# Edits to a minibinder against Paenibacillus UreE

The target was the urease accessory protein UreE from Paenibacillus.

Target sequence: MIIEQIVTNIESLDKEEISKRHIEKVYLESADLVKRIQRVKTDHGNEIGIRLKDQRDLIAGDILFMDDKNIIMIDVLSDDLIVISPRSLKEMGTIAHQLGNRHLPAQFEDEEMLVQYDYLVEELLKQLEIPFKREERKVKKAFRHIGHSHG

Starting binder sequence: NSSSSLSEEEERQLEREIRRYLRRLFRQARFMTREELEQAFFQRIYMFFEFVMRRARNGEAFERQRRFARRLRRRMRREFRRFFRRHFRQ

Modelled complex:
């Protein structure tokens, strides 16, 4: 099976549409979400070729295949993260600026800043006395450097 | 030995984290310009040296940790240069 286009995302389906179907999963590391061309294996052992025509990343919950009885979708393995919980907009601005100057990819969810675990970042946060915790968490999107577009 | 000086266990941890960092950086390289990749690497070297040297409590620890930091910097530069040439060869 070769997948050239994503059907939709699981979050676009209501609960009835999902409950009618068996869900088969492709587990990917978050770093592999950027690979538009790759060979993957499902949790049922089926091999699938992904060869997306569109210029986009895969996202957690993306549906590779759907019929009346079955869904095959992307599920993302957990990352070892630093979850930063600044106490104010000033603290968020401070840490986002410092990590940005160090070219560290980040994601933002609610009032939290997420980065992949990095020992020196952990030590920087201790020095700055900005609240954080280390935890395993599934991210929806790949971590990307915030910078220039590459053609 | 002061408990706040850099221990052998902490040195091994830094070596593991450097390898982890470089792997992640190289995965990001396709989304970065040549200049962005160089700046990311130089900033990491600076961060590493600052951390290591800040932990030195006396002259003996300072010299030991400086030798450690310089050794790892040479290894990081060698790995980075190898990747950089391969990635931007075209």
């Amino acid at each position: 099976m070769i997948i050239e286009q994503i059907v939709t995302n699981i979050e676009s389906l209501d609960k009835e549409e999902i409950s009618k179907r068996h869900i088969e999963k492709v587990y990917l590391e978050s770093a592999d979400l950027v690979k538009r061309i790759q060979r993957v294996k499902t949790d049922h052992g089926n091999e699938i070729g992904i060869r997306l025509k569109d210029q986009r990343d895969l996202i957690a919950g993306d549906i590779l295949f759907m019929d009346d009885k079955n869904i095959i979708m992307i599920d993302v393995l957990s990352d070892d993260l630093i979850v930063i919980s600044p106490r104010s907009l000033k603290e968020m601005g401070t840490i986002a600026h410092q990590l940005g100057n160090r070219h560290l990819p980040a994601q933002f969810e609610d009032e939290e800043m997420l980065v992949q675990y990095d020992y020196l970042v952990e030590e920087l946060l201790k020095q700055l006395e900005i609240p954080f915790k280390r935890e395993e968490r599934k991210v929806k999107k790949a971590f990307r450097h915030i910078g220039h577009s590459h053609g | 030995n002061s408990s706040s000086s850099l221990s052998e266990e902490e040195e091994r941890q830094l070596e593991r984290e450097i390898r982890r960092y470089l792997r992640r950086l190289f995965r990001q390289a396709r989304f970065m310009t040549r200049e962005e990749l160089e700046q990311a690497f130089f900033q990491r070297i600076y961060m590493f040296f600052e951390f290591v040297m800040r932990r030195a409590r006396n002259g003996e620890a300072f010299e030991r940790q400086r030798r450690f930091a310089r050794r790892l910097r040479r290894r990081m530069r060698r790995e980075f240069r190898r990747f950089f040439r391969r990635h931007f060869r075209q």

All structures and binding outcomes described here were computed, and none was measured.

## Helix 2 and the target's histidine loops

The first candidate changed binder Glu36 to Gln and Ala40 to Leu, both in helix 2. Glu36 had grazed target His103, His145, Gly147 and His148, while Ala40 had rested against His103. Predicted binding went sharply downward, and the starting design remained the parent, the best design so far.

Gln36 made only faint contacts, and Leu40 lay against target His145 instead of His103. Binder Gln28 and Phe31 lost their packing with target Arg144, and Gln28 lost a hydrogen bond to the His145 backbone. Leucine may have crowded this loop, although the two edits were not separated.

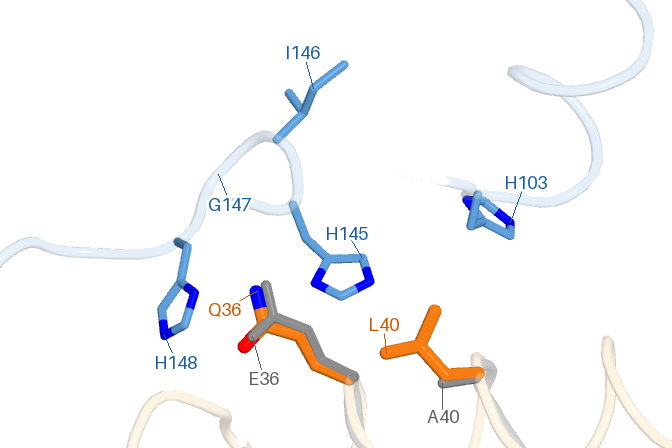
Glu36 to Gln and Ala40 to Leu near target His103 and His145 to His148, with the old binder laid onto the new pose (old side chains gray, new ones orange, target residues blue). Here and below, any dashes link polar atoms that lie close in one sampled model; a bond that most other predictions lack is treated as absent in the text.

The next candidate changed only binder Ala40 to Tyr, replacing the methyl group beside target His103. Introducing the ring lowered predicted affinity, and the edit was dropped. Tyr40 touched target His103 and His145 and hydrogen-bonded to the Ile146 backbone, but binder Gln28 lost target Arg144 and binder Met47 lost target Leu124. Both larger residues tried at position 40 had fared poorly, suggesting limited room there.

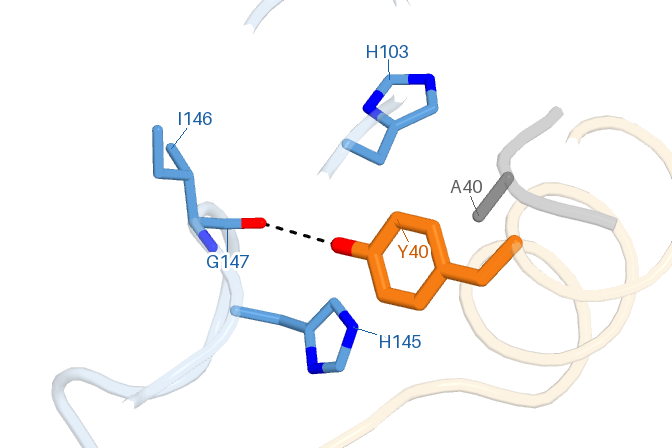
Ala40 to Tyr, with target His103, His145, Ile146 and Gly147.

Binder Glu36 to Ser shortened the side chain that skimmed the target's histidines. Carrying this edit, the binder was about level with the parent in predicted binding, and the parent was retained. Ser36 lightly touched target Ile146, Gly147 and His148. Binder Gln28 and Phe31 lost the same contacts as in the first candidate, so those losses alone probably did not explain that earlier decline.

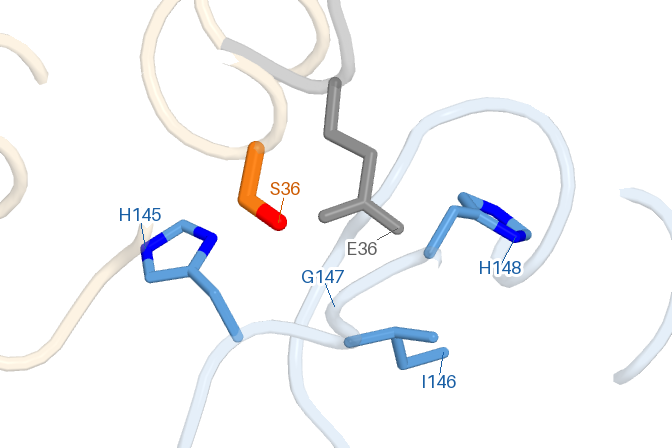
Glu36 to Ser, with target His145, Ile146, Gly147 and His148.

## The surface around target Tyr119 and Leu120

Binder Arg24 to Pro in helix 1 was paired with Arg54 to Asn in helix 2. Arg24 had lain against target Gln116 and hydrogen-bonded to the Tyr117 backbone, while Arg54 had just reached target Gln127. The calculation flagged a large possible loss of affinity, and the pair was discarded.

The candidate could not be placed reliably on the target. Proline lacks the backbone amide hydrogen used in helical bonding, so it plausibly distorted helix 1 as well as removing the arginine's contacts. A contribution from Asn54 could not be excluded.

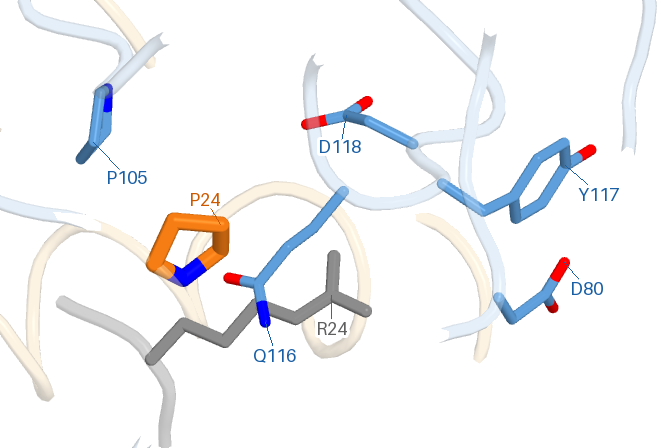
Arg24 to Pro, with the variant laid onto the parent's pose beside target Asp80, Pro105, Gln116, Tyr117 and Asp118.

Binder Gln43 to Ala and Met47 to Phe altered successive turns of helix 2. Both old residues had touched target Arg102, and Met47 had also met Leu120, Val121 and Leu124. With these edits the binder was expected to attach more firmly, and it became the parent.

Ala43 contacted target His103 as well as Arg102, and Phe47 kept the methionine's partners. A rigid aromatic ring may have filled this largely hydrophobic patch better, while alanine may have allowed a closer approach. Neither edit could be credited alone.

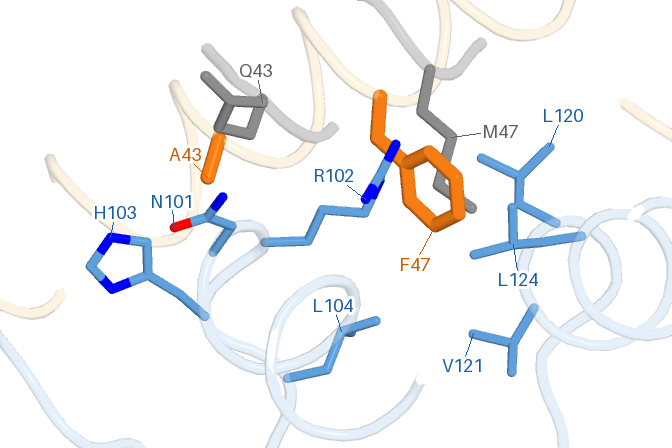
Met47 to Phe and Gln43 to Ala, with target Arg102, His103, Leu120, Val121 and Leu124 among the residues drawn.

The pair considered next was binder Glu10 to Arg and Gln13 to Asn, in helix 1. Glu10 had brushed target Tyr119, and Gln13 had packed against it. The pair worsened modelled binding and was not kept. Neither new residue held a steady target contact, so weaker coverage of Tyr119 was a possible cause.

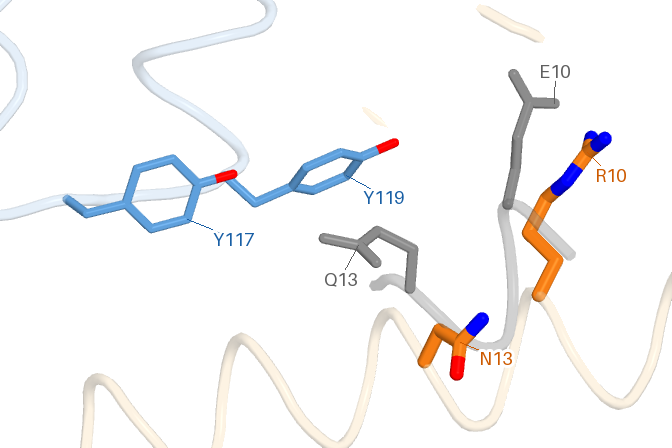
Gln13 to Asn and Glu10 to Arg, with target Tyr117 and Tyr119.

Binder Gln13 to Asn was then combined with Phe48 to Leu in helix 2. Gln13 had rested on target Tyr119, and Phe48 had grazed target Leu120. The direction of predicted binding was upward, and both edits passed into the new parent.

Here Asn13 stayed against Tyr119, and Leu48 remained marginal to Leu120. Binder Arg55 gained a salt bridge with target Glu123, while binder Gln39 left target His103. A small adjustment of helix 2 may have helped, but the share of each edit was unresolved.

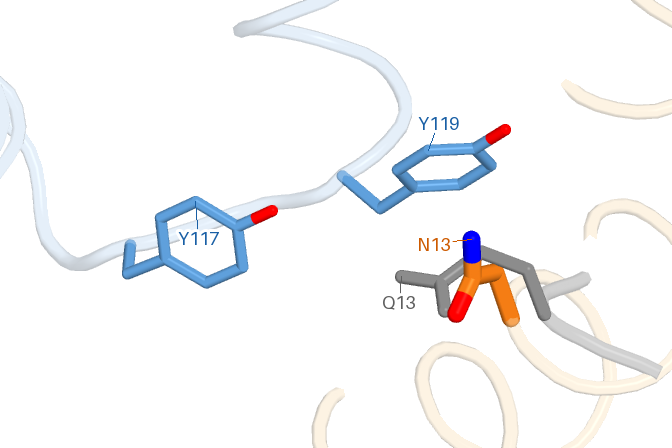
Gln13 to Asn, with target Tyr117 and Tyr119.

Binder Glu17 to Leu replaced a helix 1 residue that touched target Asp118 and Tyr119 and hydrogen-bonded to the Tyr119 backbone, with its negative charge close to that of Asp118. Introducing leucine greatly lowered predicted affinity, and the parent stood.

Leu17 contacted target Asp118, Tyr119 and Leu120, but binder Asn13 lost Tyr119. Removing a charge repulsion was therefore not enough. A bulky nonpolar group may have fitted poorly against the polar backbone at the start of this target helix.

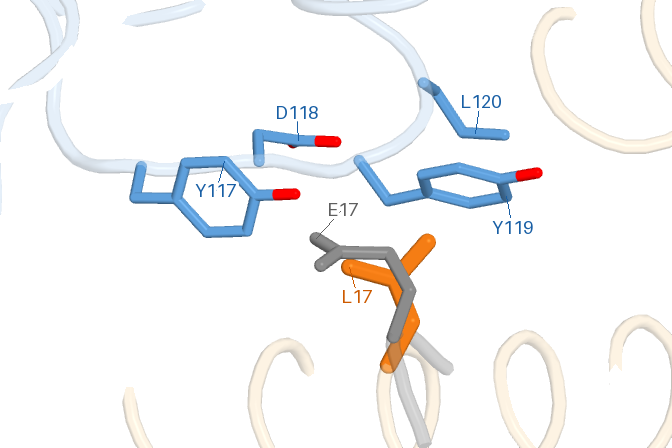
Glu17 to Leu, with target Tyr117, Asp118, Tyr119 and Leu120.

Another candidate joined binder Glu10 to Lys with Phe51 to Met. Glu10 had lain at the fringe of target Tyr119, and Phe51, in helix 2, had covered target Tyr119, Leu120 and Glu123. Relative to the parent, the binder was severely impaired in computed binding, and neither edit was kept.

Lys10 remained peripheral, while Met51 exchanged Tyr119 for target Leu124. Loss of packing between the two aromatic rings was a plausible cause, though the charge reversal at position 10 may also have mattered.

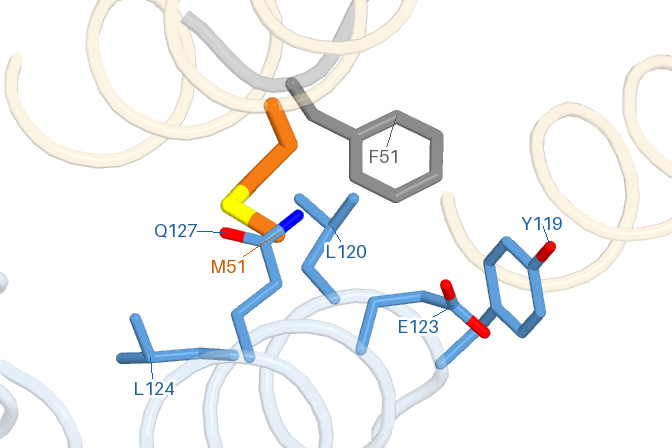
Phe51 to Met, with target Tyr119, Leu120, Glu123, Leu124 and Gln127.

## The binder's connecting loop and the target's C-terminal segment

Binder Glu36 to Ser was tried again, in a parent whose Glu36 now lay against target Gly147 and hydrogen-bonded to the His148 backbone. The prediction marked the edit as roughly neutral for affinity, and it was not adopted. Ser36 kept only glancing contacts, and binder Arg55 lost its salt bridge with target Glu123. The glutamate's hold on this loop seemed dispensable.

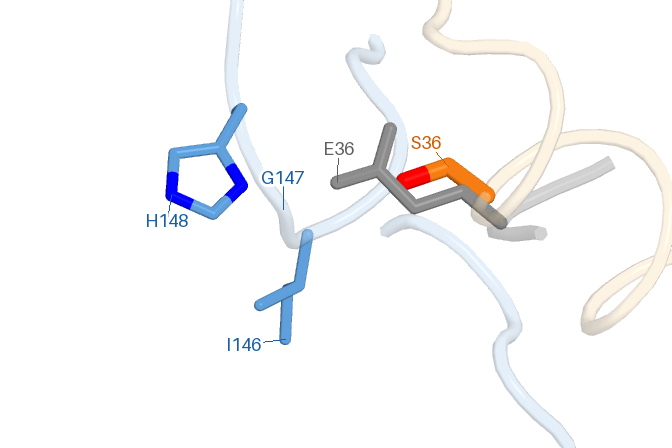
Glu36 to Ser, with target Ile146, Gly147 and His148.

Binder Leu25 to Gln in helix 1 and Met32 to Gln in the following loop changed two residues that both leaned on target His145. Carrying them, the binder was predicted to attach far less firmly, and the parent was retained. No dependable bound arrangement emerged, so the new contacts were unknown. The polar amides may have removed a nonpolar seat for the histidine ring or unsettled the binder's own packing.

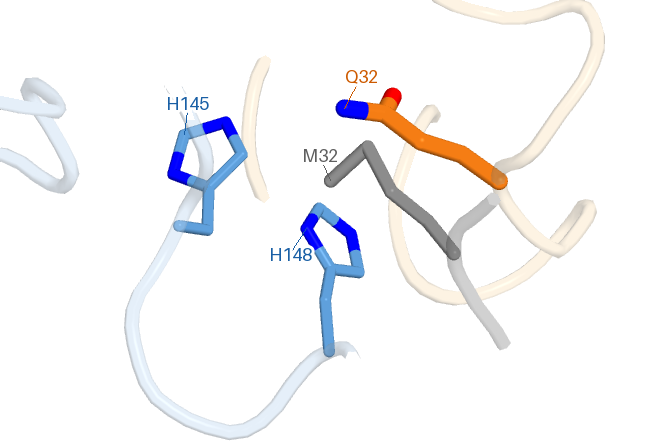
Met32 to Gln, with target His145 and His148.

Next considered was binder Arg30 to Pro, at a loop position with no lasting target contact. This edit improved modelled binding and was carried forward in the new parent.

Pro30 also stayed clear of the target, but the backbone of binder Phe31 gained a hydrogen bond to target Arg144. Binder Glu36 bonded to the backbone of target Gly147, and binder Gln39 returned to target His103. Proline restricts backbone rotation, and here it may have held the loop in a shape that presented its neighbours well.

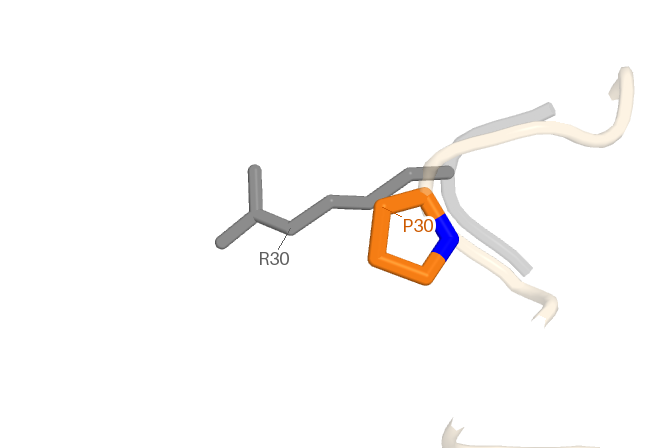
Arg30 to Pro, with no target residue near enough to be drawn.

## Helix 1 and the target's Tyr119 ring

Binder Glu10 to Arg was paired with Arg81 to Asn in helix 3. Glu10 had skimmed target Tyr119, and Arg81 had no regular partner on the target. Predicted binding moved downward, and the pair was dropped.

Neither new residue engaged the target, and binder Glu36 lost its hydrogen bond to target Gly147. Every candidate with a positive charge at position 10 had declined, perhaps because the binder was already rich in arginine, but that change was never tested alone.

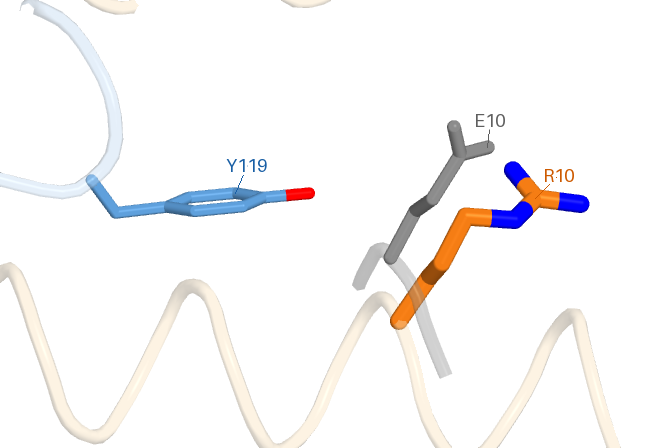
Glu10 to Arg, with target Tyr119.

Binder Asn13 to Trp and Phe51 to Tyr enlarged two residues that touched target Tyr119, with Phe51 also meeting Leu120 and Glu123. Introducing them reduced expected affinity, so the parent stayed.

Both kept their packing partners, and Tyr51 added a hydrogen bond to Tyr119. Binder Glu17, however, lost its contact with target Asp118 and its bond to the Tyr119 backbone. The added bulk may have shifted the fit around the tyrosine by more than a new hydrogen bond could repay.

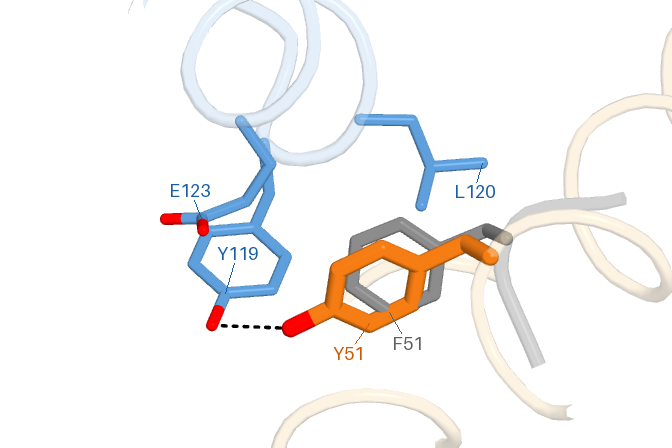
Phe51 to Tyr, with target Tyr119, Leu120 and Glu123.

Binder Glu17 to Ala came with Arg66 to Ala in helix 3. Glu17 had engaged target Asp118 and Tyr119, whereas Arg66 had made no stable target contact. The candidate was essentially unchanged from the parent in predicted binding and did not replace it.

Ala17 only grazed Tyr119, Ala66 stayed off the target, and binder Arg20 gained a salt bridge with target Asp80. That bridge and relief of charge repulsion may have offset the lost hydrogen bond. The contrast with leucine suggested that nonpolar bulk at position 17 cost more than the absence of glutamate.

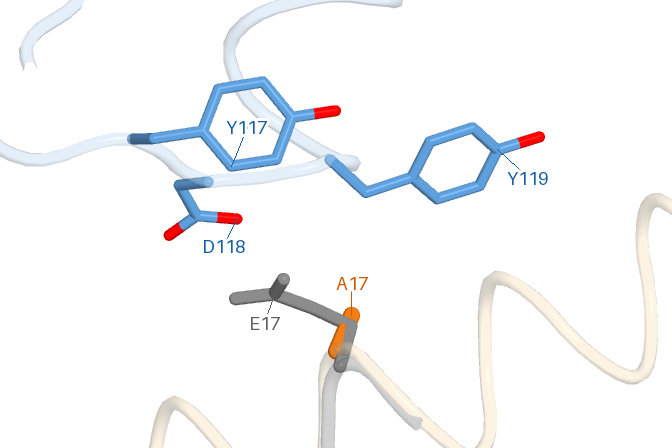
Glu17 to Ala, with target Tyr117, Asp118 and Tyr119.

## Target Glu123 and the binder's charged surface

Binder Arg55 to Gln neutralized the helix 2 residue that formed a salt bridge with target Glu123. The calculation indicated little effect on affinity, and the edit was not kept. Gln55 had no steady target contact, and binder Arg54 came near the like-charged target Arg102. The bridge probably contributed little, as is common for ion pairs exposed to water.

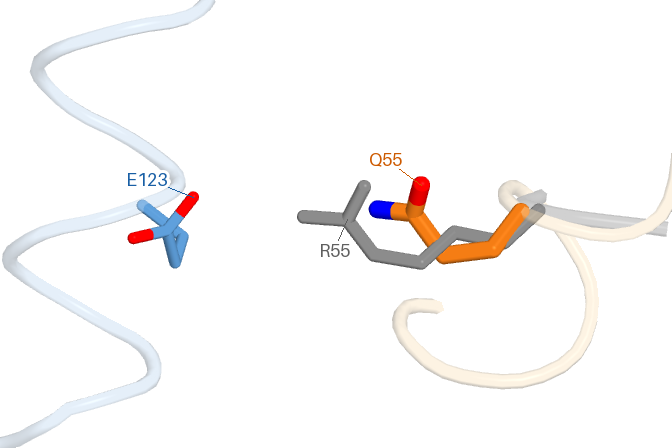
Arg55 to Gln, with target Glu123.

Binder Glu8 to Ala changed a helix 1 residue with no persistent target contact. The binder was expected to attach about as firmly as before, and the parent remained. Ala8 likewise found no partner, consistent with a position outside the interface.

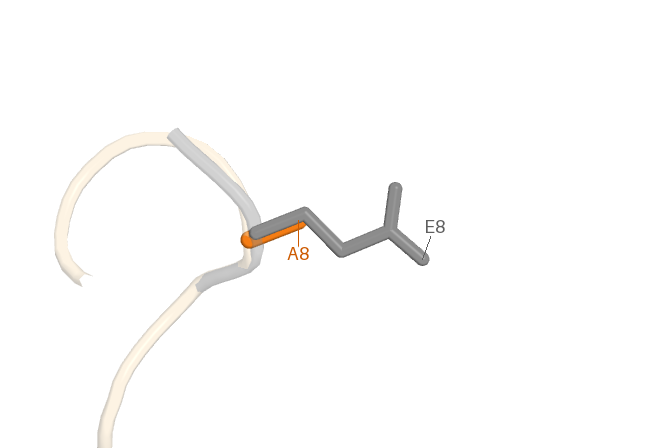
Glu8 to Ala, with no target residue close enough to appear.

Binder Glu60 to Ala and Glu79 to Val removed two helix 3 charges, neither in steady contact with the target. Together they left modelled binding about the same and were not adopted. Neither new residue engaged the target. Binder Asn13 lost target Tyr119 and binder Glu17 drew away from target Asp118, distant changes that the local contacts did not explain.

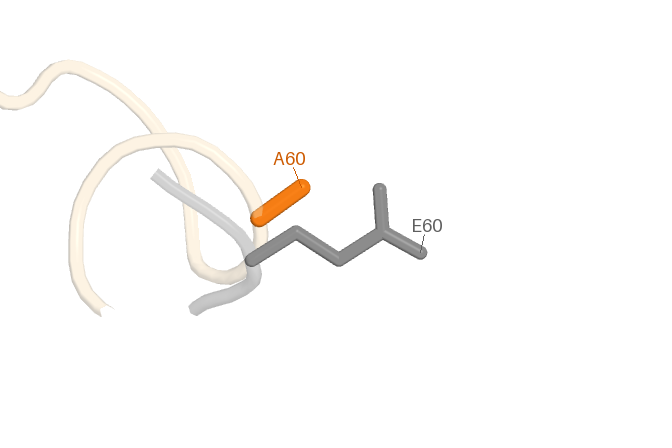
Glu60 to Ala, with no target residue within drawing range.

## The interface as a whole

The best design carried Gln13 to Asn, Arg30 to Pro, Gln43 to Ala, Met47 to Phe and Phe48 to Leu. It was predicted to bind far better than the starting design, and its interface was modelled with confidence.

Final binder sequence: NSSSSLSEEEERNLEREIRRYLRRLFRQAPFMTREELEQAFFARIYFLFEFVMRRARNGEAFERQRRFARRLRRRMRREFRRFFRRHFRQ

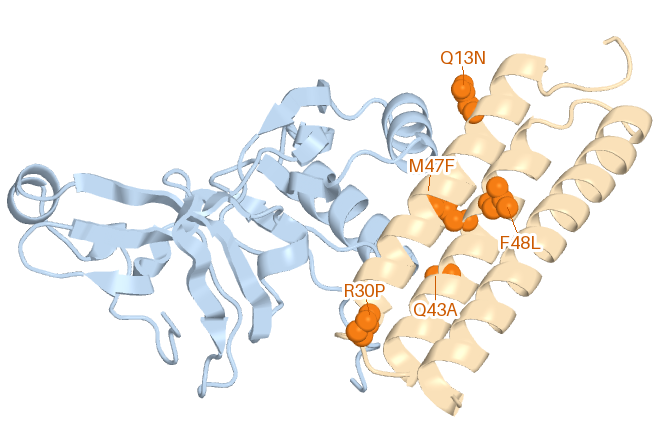
The final complex, with the target pale blue, the binder pale orange and the side chains that differ from the start as orange spheres.

The predictions favored a binder with phenylalanines at positions 47 and 51 over the target helix bearing Tyr119, Leu120 and Leu124, accompanied by binder Asn13 and Leu48. They favored small residues at binder positions 40 and 43 beside target His103, nonpolar ones at 25 and 32 against target His145, and proline at loop position 30. Binder Arg24 held the backbone of target Tyr117, while binder Arg27, Arg44 and Glu50 supplied salt bridges that were not tested. Several of these preferences rested on paired edits.

The predictions disfavored bulk at binder position 40 and leucine at 17. With less certainty about the individual edits, they also disfavored proline at helical position 24, glutamines at 25 and 32, a positive charge at 10, tryptophan at 13, and methionine or tyrosine at 51. Removing the charge at positions 8, 55, 60 and 79, or placing serine at 36, made little predicted difference.